# Minibinder variants against a TIGR02453 family protein

The target is a TIGR02453 family protein from Actinomycetes.

Target sequence: MAFTGIPDEAFDFYKELAEDNSTSFWHRNRDRYEQAVREPMADLVAELSPEFGEIRMLRPQRDTRASNDKSPYKTYQGALVDLEPGLGYWLHLDADGLRATGRYYSRAPQEMAALRAVVAEEKGGELQSLVDGLEGLGHTVGGVALQTRPRGVPADHPRVRLLRHRTLDIGRSCDRTMAGRPSAAGWVAGTWRELRPTLDWLAVNVCPRARELRGAGA

Starting binder sequence: MLLVEKVYNSKLDLTKKAKNFDAYEAEYDGKIYHLDIGKYEYGDDIPYYVSLYDKDDDNVFEVILDKLR

Folding the sequences together gives this model.
């Protein structure tokens, strides 16, 4: 079915779920999730997939085995394109709207070491230029980062702020009004197109380094 | 066991609860440390990004953990 926008009910569902994240609430409201969240997101993903490849929708349950927060359900619907282990496009629907990003996730120490090694090298200036360009287009740079410079990094390193990042999560959000329009699909696609040169750069320059470090540590 | 893991397994006093991390203070082996525990859901895997700082907030160690205790 064609994507017609995220219905208002999706945002209301997530607001209510955040106030009562329980199996009882979920069971009473399962049809709201399926009809207002899962189905519209599946339509959105289907519209994006010809350009971006296979897009995997996340299950709504949280994996709480390793968490102090035992809330059973995600307060968002995620979807992602895996380009490389730890690298891909991200789409996020929550109570506030849509967020579309590109991500590099250091799921192991080798992946974090690879990111930092490359950012510290002269070629890391290319990544900084790409990231600066994205910020100039209205993207924000997020992810998990140290509060201070990494151990062993000089305070005057030209890319200290980028070196603090353990992961990268770069992109932008739109509110529920924009997300409710059919044109939200074009907004997501446009956001991901702007991120593509940076994700391709990471795939070429960082991911091979991470593979090398994993092999050396094996 | 790494120093960050030893501090993590000590008594942690929560000092800040933020969107992408929780911050703690801990005393271990007579020294004060600050410890951040960040997580960020990615697919079905949920690693924890743990960063250790000394009392002056200089980063002294960091680790990625698959599981908290």
């Amino acid at each position: 079915m064609a994507f017609t926008g995220i219905p208002d009910e999706a945002f209301d569902f997530y607001k209510e779920l955040a106030e009562d994240n329980s199996t009882s609430f979920w069971h009473r409201n399962r049809d709201r999730y399926e009809q207002a969240v899962r189905e519209p997101m599946a339509d959105l993903v289907a519209e994006l997939s010809p350009e971006f490849g296979e897009i995997r929708m996340l299950r709504p349950q949280r994996d709480t085995r390793a968490s102090n927060d035992k809330s059973p359900y995600k307060t968002y619907q995620g979807a992602l394109v895996d380009l490389e282990p730890g690298l891909g496009y991200w789409l996020h629907l929550d109570a506030d709207g849509l967020r579309a990003t590109g991500r590099y996730y250091s799921r192991a120490p080798q992946e974090m070491a690879a990111l930092r090694a490359v950012v510290a090298e002269e070629k890391g200036g290319e990544l900084q230029s790409l990231v600066d360009g994205l910020e100039g287009l209205g993207h924000t740079v997020g992810g998990v980062a140290l509060q201070t410079r990494p151990r062993g990094v000089p305070a005057d390193h030209p890319r200290v702020r980028l070196l603090r990042h353990r992961t990268l999560d770069i992109g932008r959000s739109c509110d529920r009004t924009m997300a409710g329009r059919p044109s939200a699909a074009g907004w997501v696609a446009g956001t991901w197109r702007e991120l593509r040169p940076t994700l391709d750069w990471l795939a070429v320059n960082v991911c091979p380094r991470a593979r090398e470090l994993r092999g050396a540590g094996a | 066991m790494l120093l960050v893991e030893k501090v993590y397994n000590s008594k942690l006093d929560l000092t800040k609860k933020a969107k992408n991390f929780d911050a703690y203070e801990a005393e271990y082996d007579g020294k004060i440390y600050h410890l951040d525990i960040g997580k960020y859901e990615y697919g079905d895997d949920i690693p924890y990004y743990v960063s250790l700082y000394d009392k002056d907030d200089d980063n002294v160690f960091e680790v990625i953990l698959d599981k908290l205790r």

All structures and binding effects here are computed, and only experiments could confirm them.

1. What happens with E to M at position 41, Y to A at position 48 and Y to L at position 49? Binder E41 hydrogen-bonds to target Y76 and R103, Y48 to target A66, and Y49 to target S106 while lying against V144, R166 and T167. The variant is expected to hurt binding, so the start remains the working design. No reliable pose emerges, perhaps because none of the replacements can form side-chain hydrogen bonds.

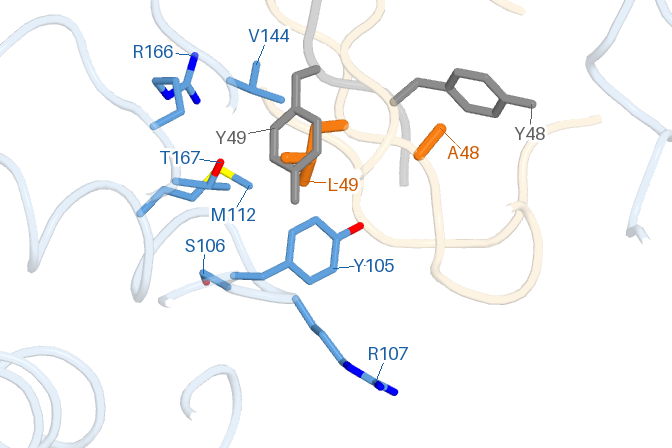
Y to L at position 49 and Y to A at position 48, with old side chains gray, new ones orange and target residues, including S106 and R166, blue. Only one of the repeated predictions is pictured each time, with dashes for its possible hydrogen bonds; the text counts only contacts that most of the models share.

2. How does N to Q at position 59 fare alone? This binder loop residue rests on target L146 and hydrogen-bonds to the R151 backbone. The mutation scores below the working design and is dropped. Glutamine carries the same amide farther out, but without a dependable model the cause is unclear.

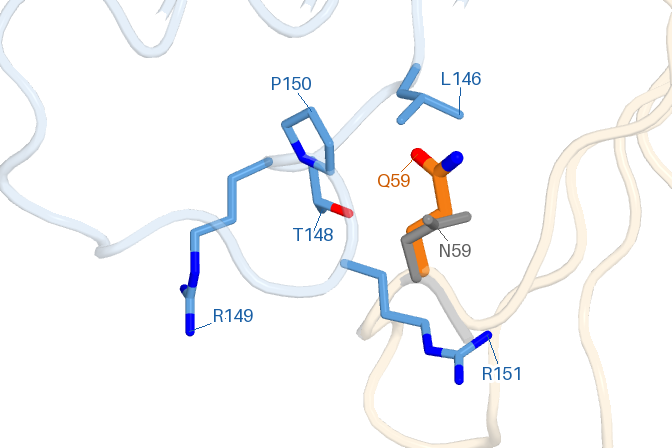
N to Q at position 59, overlaid on the earlier pose beside target L146 and R151.

3. What about Y to F at position 48, I to Q at position 64 and L to T at position 68? Binder Y48 hydrogen-bonds to the target's A66 backbone, I64 lies against target S106 and A108, and L68 grazes A66. The variant underperforms in silico and is set aside. Its placement is uncertain; losing a hydroxyl and two hydrophobic side chains may contribute.

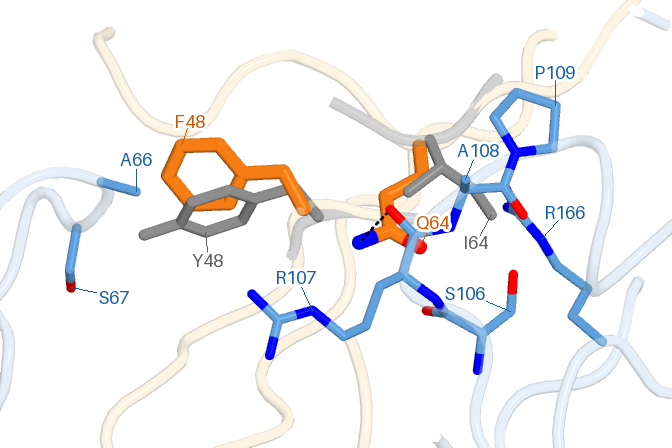
I to Q at position 64 and Y to F at position 48, with target A66, S106 and A108.

4. What follows from D to E at position 45, Y to H at position 53 and V to F at position 60? Binder D45 forms a salt bridge with target R107, Y53 leans on target Q147 and bonds to its backbone, and the V60 backbone bonds to target R151. The set is predicted to diminish binding and is discarded. No trustworthy contacts show which mutation is responsible.

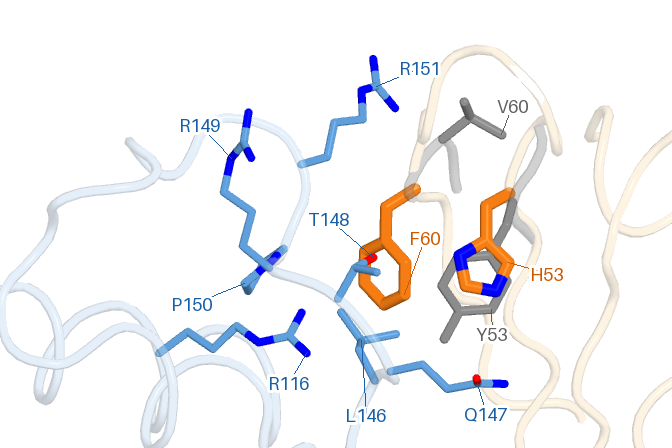
Y to H at position 53 and V to F at position 60, overlaid on the earlier pose near target Q147 and R151.

5. How does the binder respond to D to L at position 36, N to G at position 59 and F to I at position 61? D36 and F61 only brush target Q147 and R151, respectively, while N59 contacts target L146 and R151. These mutations are predicted to be damaging and are not kept. The pose is unresolved, though glycine could plausibly loosen the loop.

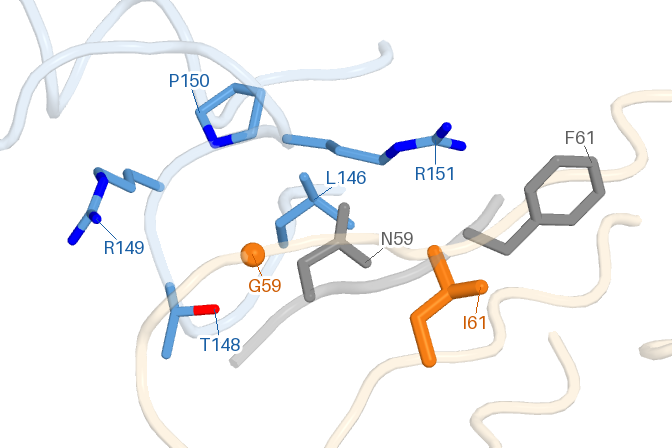
N to G at position 59 and F to I at position 61, overlaid on the earlier pose by target L146 and R151.

6. What comes of I to K at position 46, E to W at position 62 and L to W at position 68? Binder I46 touches target D63, E62 forms salt bridges with target R116 and R166, and L68 skims target A66. The variant scores below the working design, which stays. It cannot be placed reliably, possibly because tryptophan offers the arginines bulk instead of negative charge.

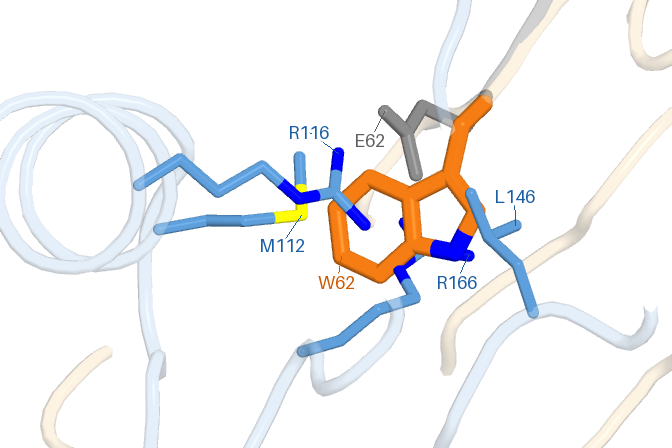
E to W at position 62, overlaid on the earlier pose among target M112, R116 and R166.

7. What is the effect of Y to A at position 49, Y to T at position 53 and V to I at position 63? The binder tyrosines hydrogen-bond to the backbones of target S106 and Q147, and the V63 backbone bonds to target R166. This combination is expected to hurt and is left behind. Its contacts are uncertain, but the shorter replacements probably cannot reach the tyrosines' partners.

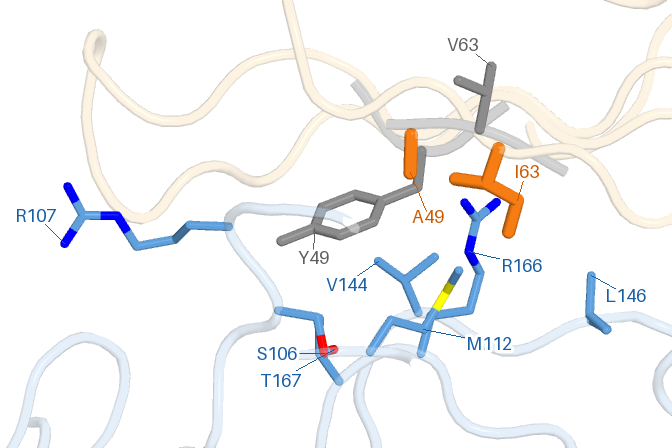
Y to A at position 49 and V to I at position 63, overlaid on the earlier pose near target S106 and R166.

8. How do Y to S at position 48, Y to L at position 53 and D to T at position 57 compare? Binder Y48 and Y53 contact target A66 and Q147, while the D57 backbone bonds to target T148. Together they underperform in silico, leaving the working design unchanged. No clear pose results; removing two aromatic rings is one possible cause.

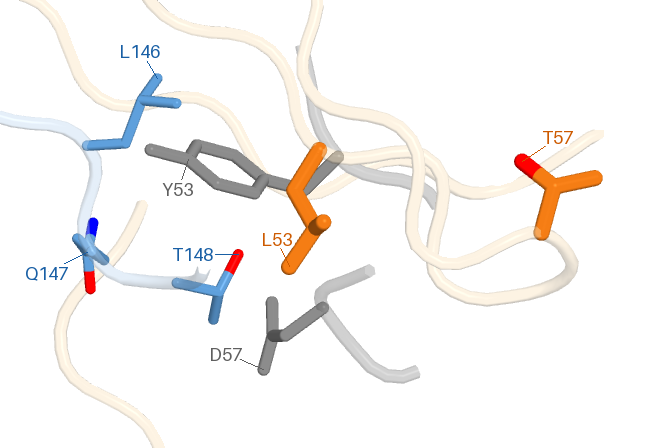
Y to L at position 53 and D to T at position 57, overlaid on the earlier pose beside target Q147 and T148.

9. What does F to D at position 61 do alone? F61, on the binder's fifth strand, makes only glancing contact with target R151. The mutation is predicted to boost binding greatly and enters the working design. D61 forms a salt bridge with R151; elsewhere, the binder's D22 backbone bonds to target Q147 and binder Y42 meets target Y76. A carboxylate likely suits this positively charged spot better than a scarcely used ring.

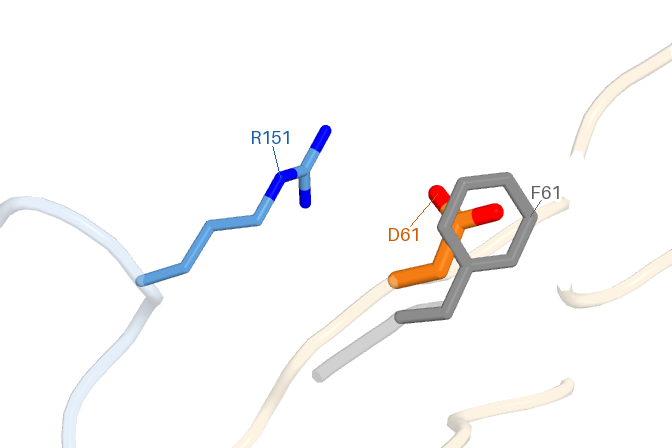
F to D at position 61, with target R151.

10. What happens with Y to F at position 48, Y to H at position 49 and Y to I at position 53? These tyrosines on the binder's fourth strand hydrogen-bond to the backbones of target A66, S106 and Q147, respectively. The variant scores far below the working design and is dropped. It has no dependable pose, suggesting that at least one of these tyrosines matters even with D61 present.

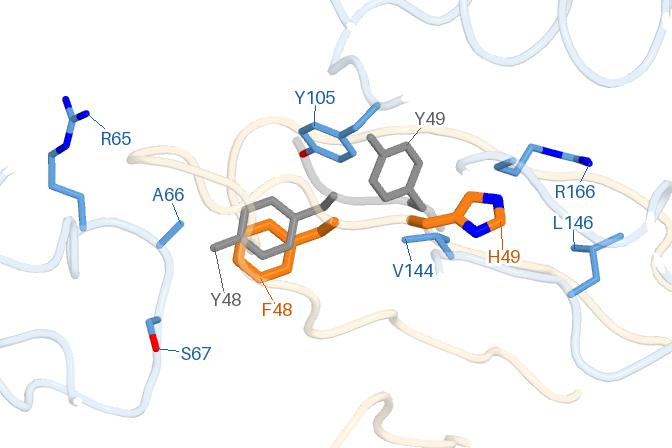
Y to H at position 49 and Y to F at position 48, with target A66, V144 and R166.

11. What about Y to W at position 40, P to K at position 47 and L to I at position 68? Binder Y40 lies against target G143 and V144 and hydrogen-bonds to R103, D169 and the L168 backbone; binder P47 touches target R107, and L68 grazes target A66. The set is predicted to be advantageous and is carried forward. W40 gives up those hydrogen bonds but covers target R103, Y105, V144, T167 and D169. K47 rests on target Y105 and R107, while I68 stays peripheral. Broader packing may explain the gain, though no mutation is isolated.

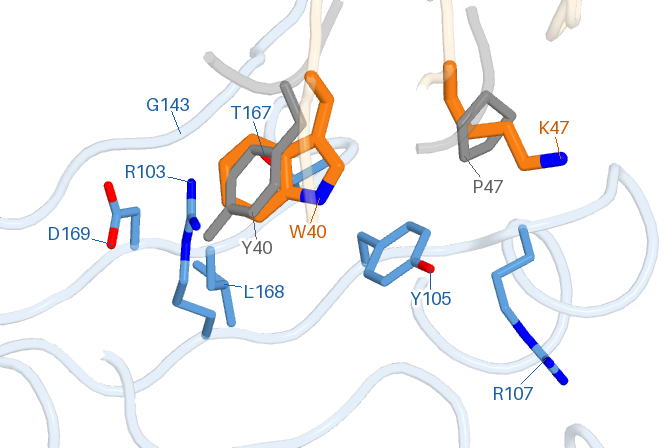
Y to W at position 40 and P to K at position 47, with target R103, Y105, R107 and D169.

12. How do G to I at position 43, N to E at position 59 and V to Q at position 60 fare? Binder G43 lightly touches target L58, L80 and W90, N59 rests on target L146 and P150, and both N59 and the V60 backbone bond to target R151. The variant is expected to hurt badly and is discarded. Its pose is uncertain; isoleucine might crowd the loop at 43, but the three effects cannot be separated.

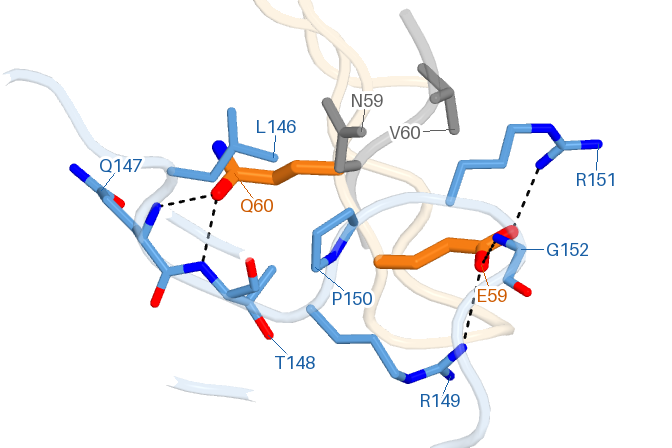
N to E at position 59 and V to Q at position 60, with target L146, P150 and R151.

13. What results from E to M at position 41, E to P at position 62 and I to E at position 64? Binder E41 bonds to target Y76 and R103, E62 pairs with target R116 and R166, and I64 sits against target A108. Binding is predicted to diminish sharply, so the working design stands. No convincing pose appears. Proline cannot make salt bridges and may also distort the fifth strand.

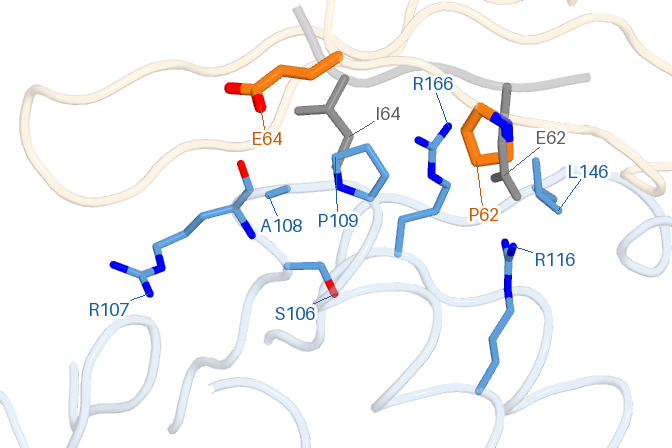
E to P at position 62 and I to E at position 64, overlaid on the earlier pose near target A108, R116 and R166.

14. What comes of D to Y at position 57, N to E at position 59 and I to L at position 68? The binder's D57 backbone bonds to target T148, N59 contacts target L146, P150 and R151, and I68 brushes target A66 and N68. This variant outperforms the working design in silico and replaces it. Y57 and E59 preserve the hydrogen bonds, L68 remains marginal, and binder D36 now lies against target Q147. These small shifts do not clearly explain the gain, but E59 is evidently acceptable in this combination.

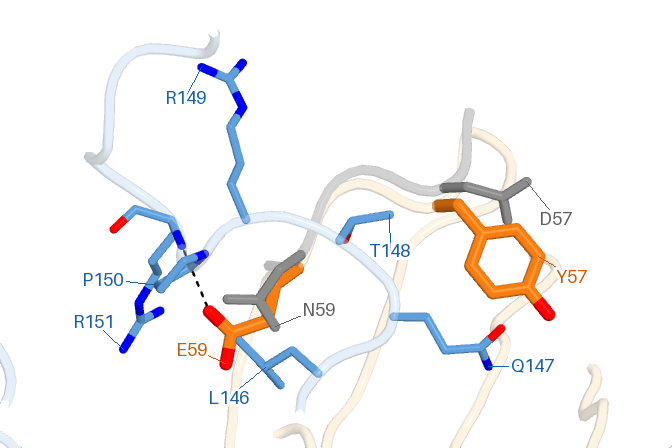
N to E at position 59 and D to Y at position 57, with target L146, T148 and R151.

15. What follows from N to G at position 20, D to E at position 36 and W to Y at position 40? Binder N20 bonds to the target's G143 backbone, D36 to target Q147, and W40 spans the target patch around R103 and Y105. The set is predicted to be severely damaging and is not adopted. G20 has no stable contact, E36 bonds to the Q147 backbone, and Y40 no longer meets target R103 or D169. These losses may outweigh a new salt bridge between binder E59 and target R166.

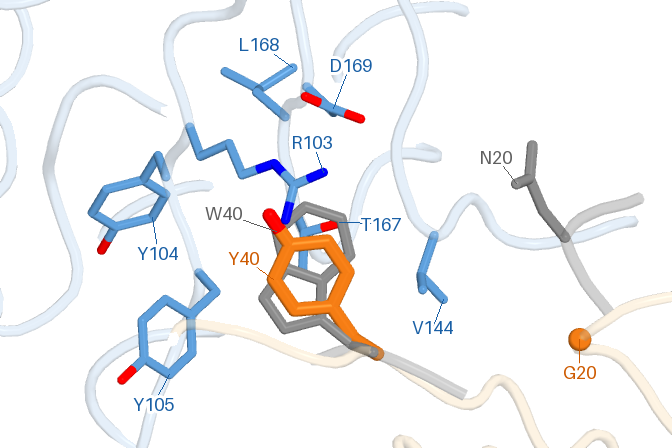
W to Y at position 40 and N to G at position 20, with target R103, Y105, V144 and D169.

16. How does W to Y at position 40 fare alongside I to V at position 64 and K to S at position 67? Binder W40 covers that same patch, I64 touches target A108, and K67 rests on target A66. The variant scores below the working design and is dropped. Y40 hydrogen-bonds to target R103 and D169, V64 touches target R107 through P109, S67 hardly reaches A66, and binder E41 loses its bond to target Y76. Tryptophan's surface may be worth more than tyrosine's hydroxyl, although the accompanying mutations cloud the comparison.

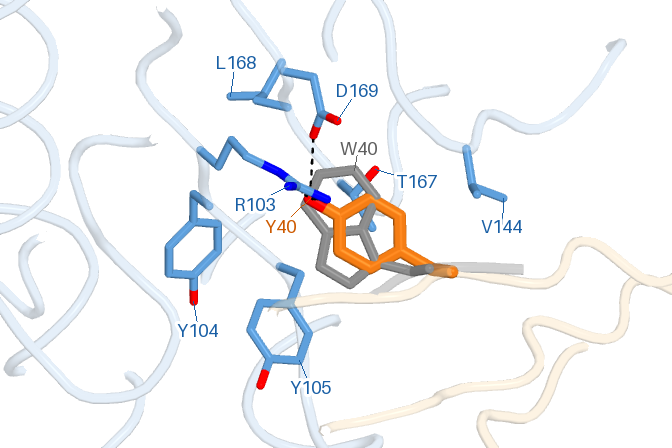
W to Y at position 40, with target R103, Y105, T167 and D169.

The best design overall is variant 14, which includes the gains of variants 9 and 11. It scores far above the start, with a confidently modelled interface, and differs from it by W40, K47, Y57, E59 and D61.

Final binder sequence: MLLVEKVYNSKLDLTKKAKNFDAYEAEYDGKIYHLDIGKWEYGDDIKYYVSLYDKDYDEVDEVILDKLR

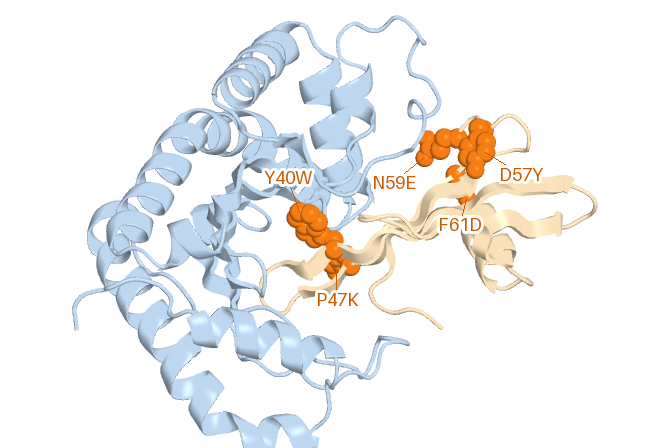
The final complex, with the target pale blue, the binder pale orange and side chains that differ from the start as orange spheres.

The predictions favor a binder whose strands present acids to the target's arginines and aromatic rings to the neighboring surface. The clearest case is binder D61 opposite target R151, the only gain traced to a single mutation. Binder E62 plays a similar role with target R116 and R166, and binder E41 hydrogen-bonds to target Y76.

Among the aromatics, the models favor binder W40 and Y42 over target R103 and Y105, and binder Y49 and Y53 bonding to the backbones of target S106 and Q147. Binder positions 50, 57, 60 and 63 hydrogen-bond through their backbones, so preserving local shape probably matters there.

The predictions discourage shrinking the interface aromatics, replacing E62 with tryptophan or proline, making I64 polar, or placing glutamine at binder position 59. Apart from the last, these cautions rest on combined mutations and are less certain for any single position.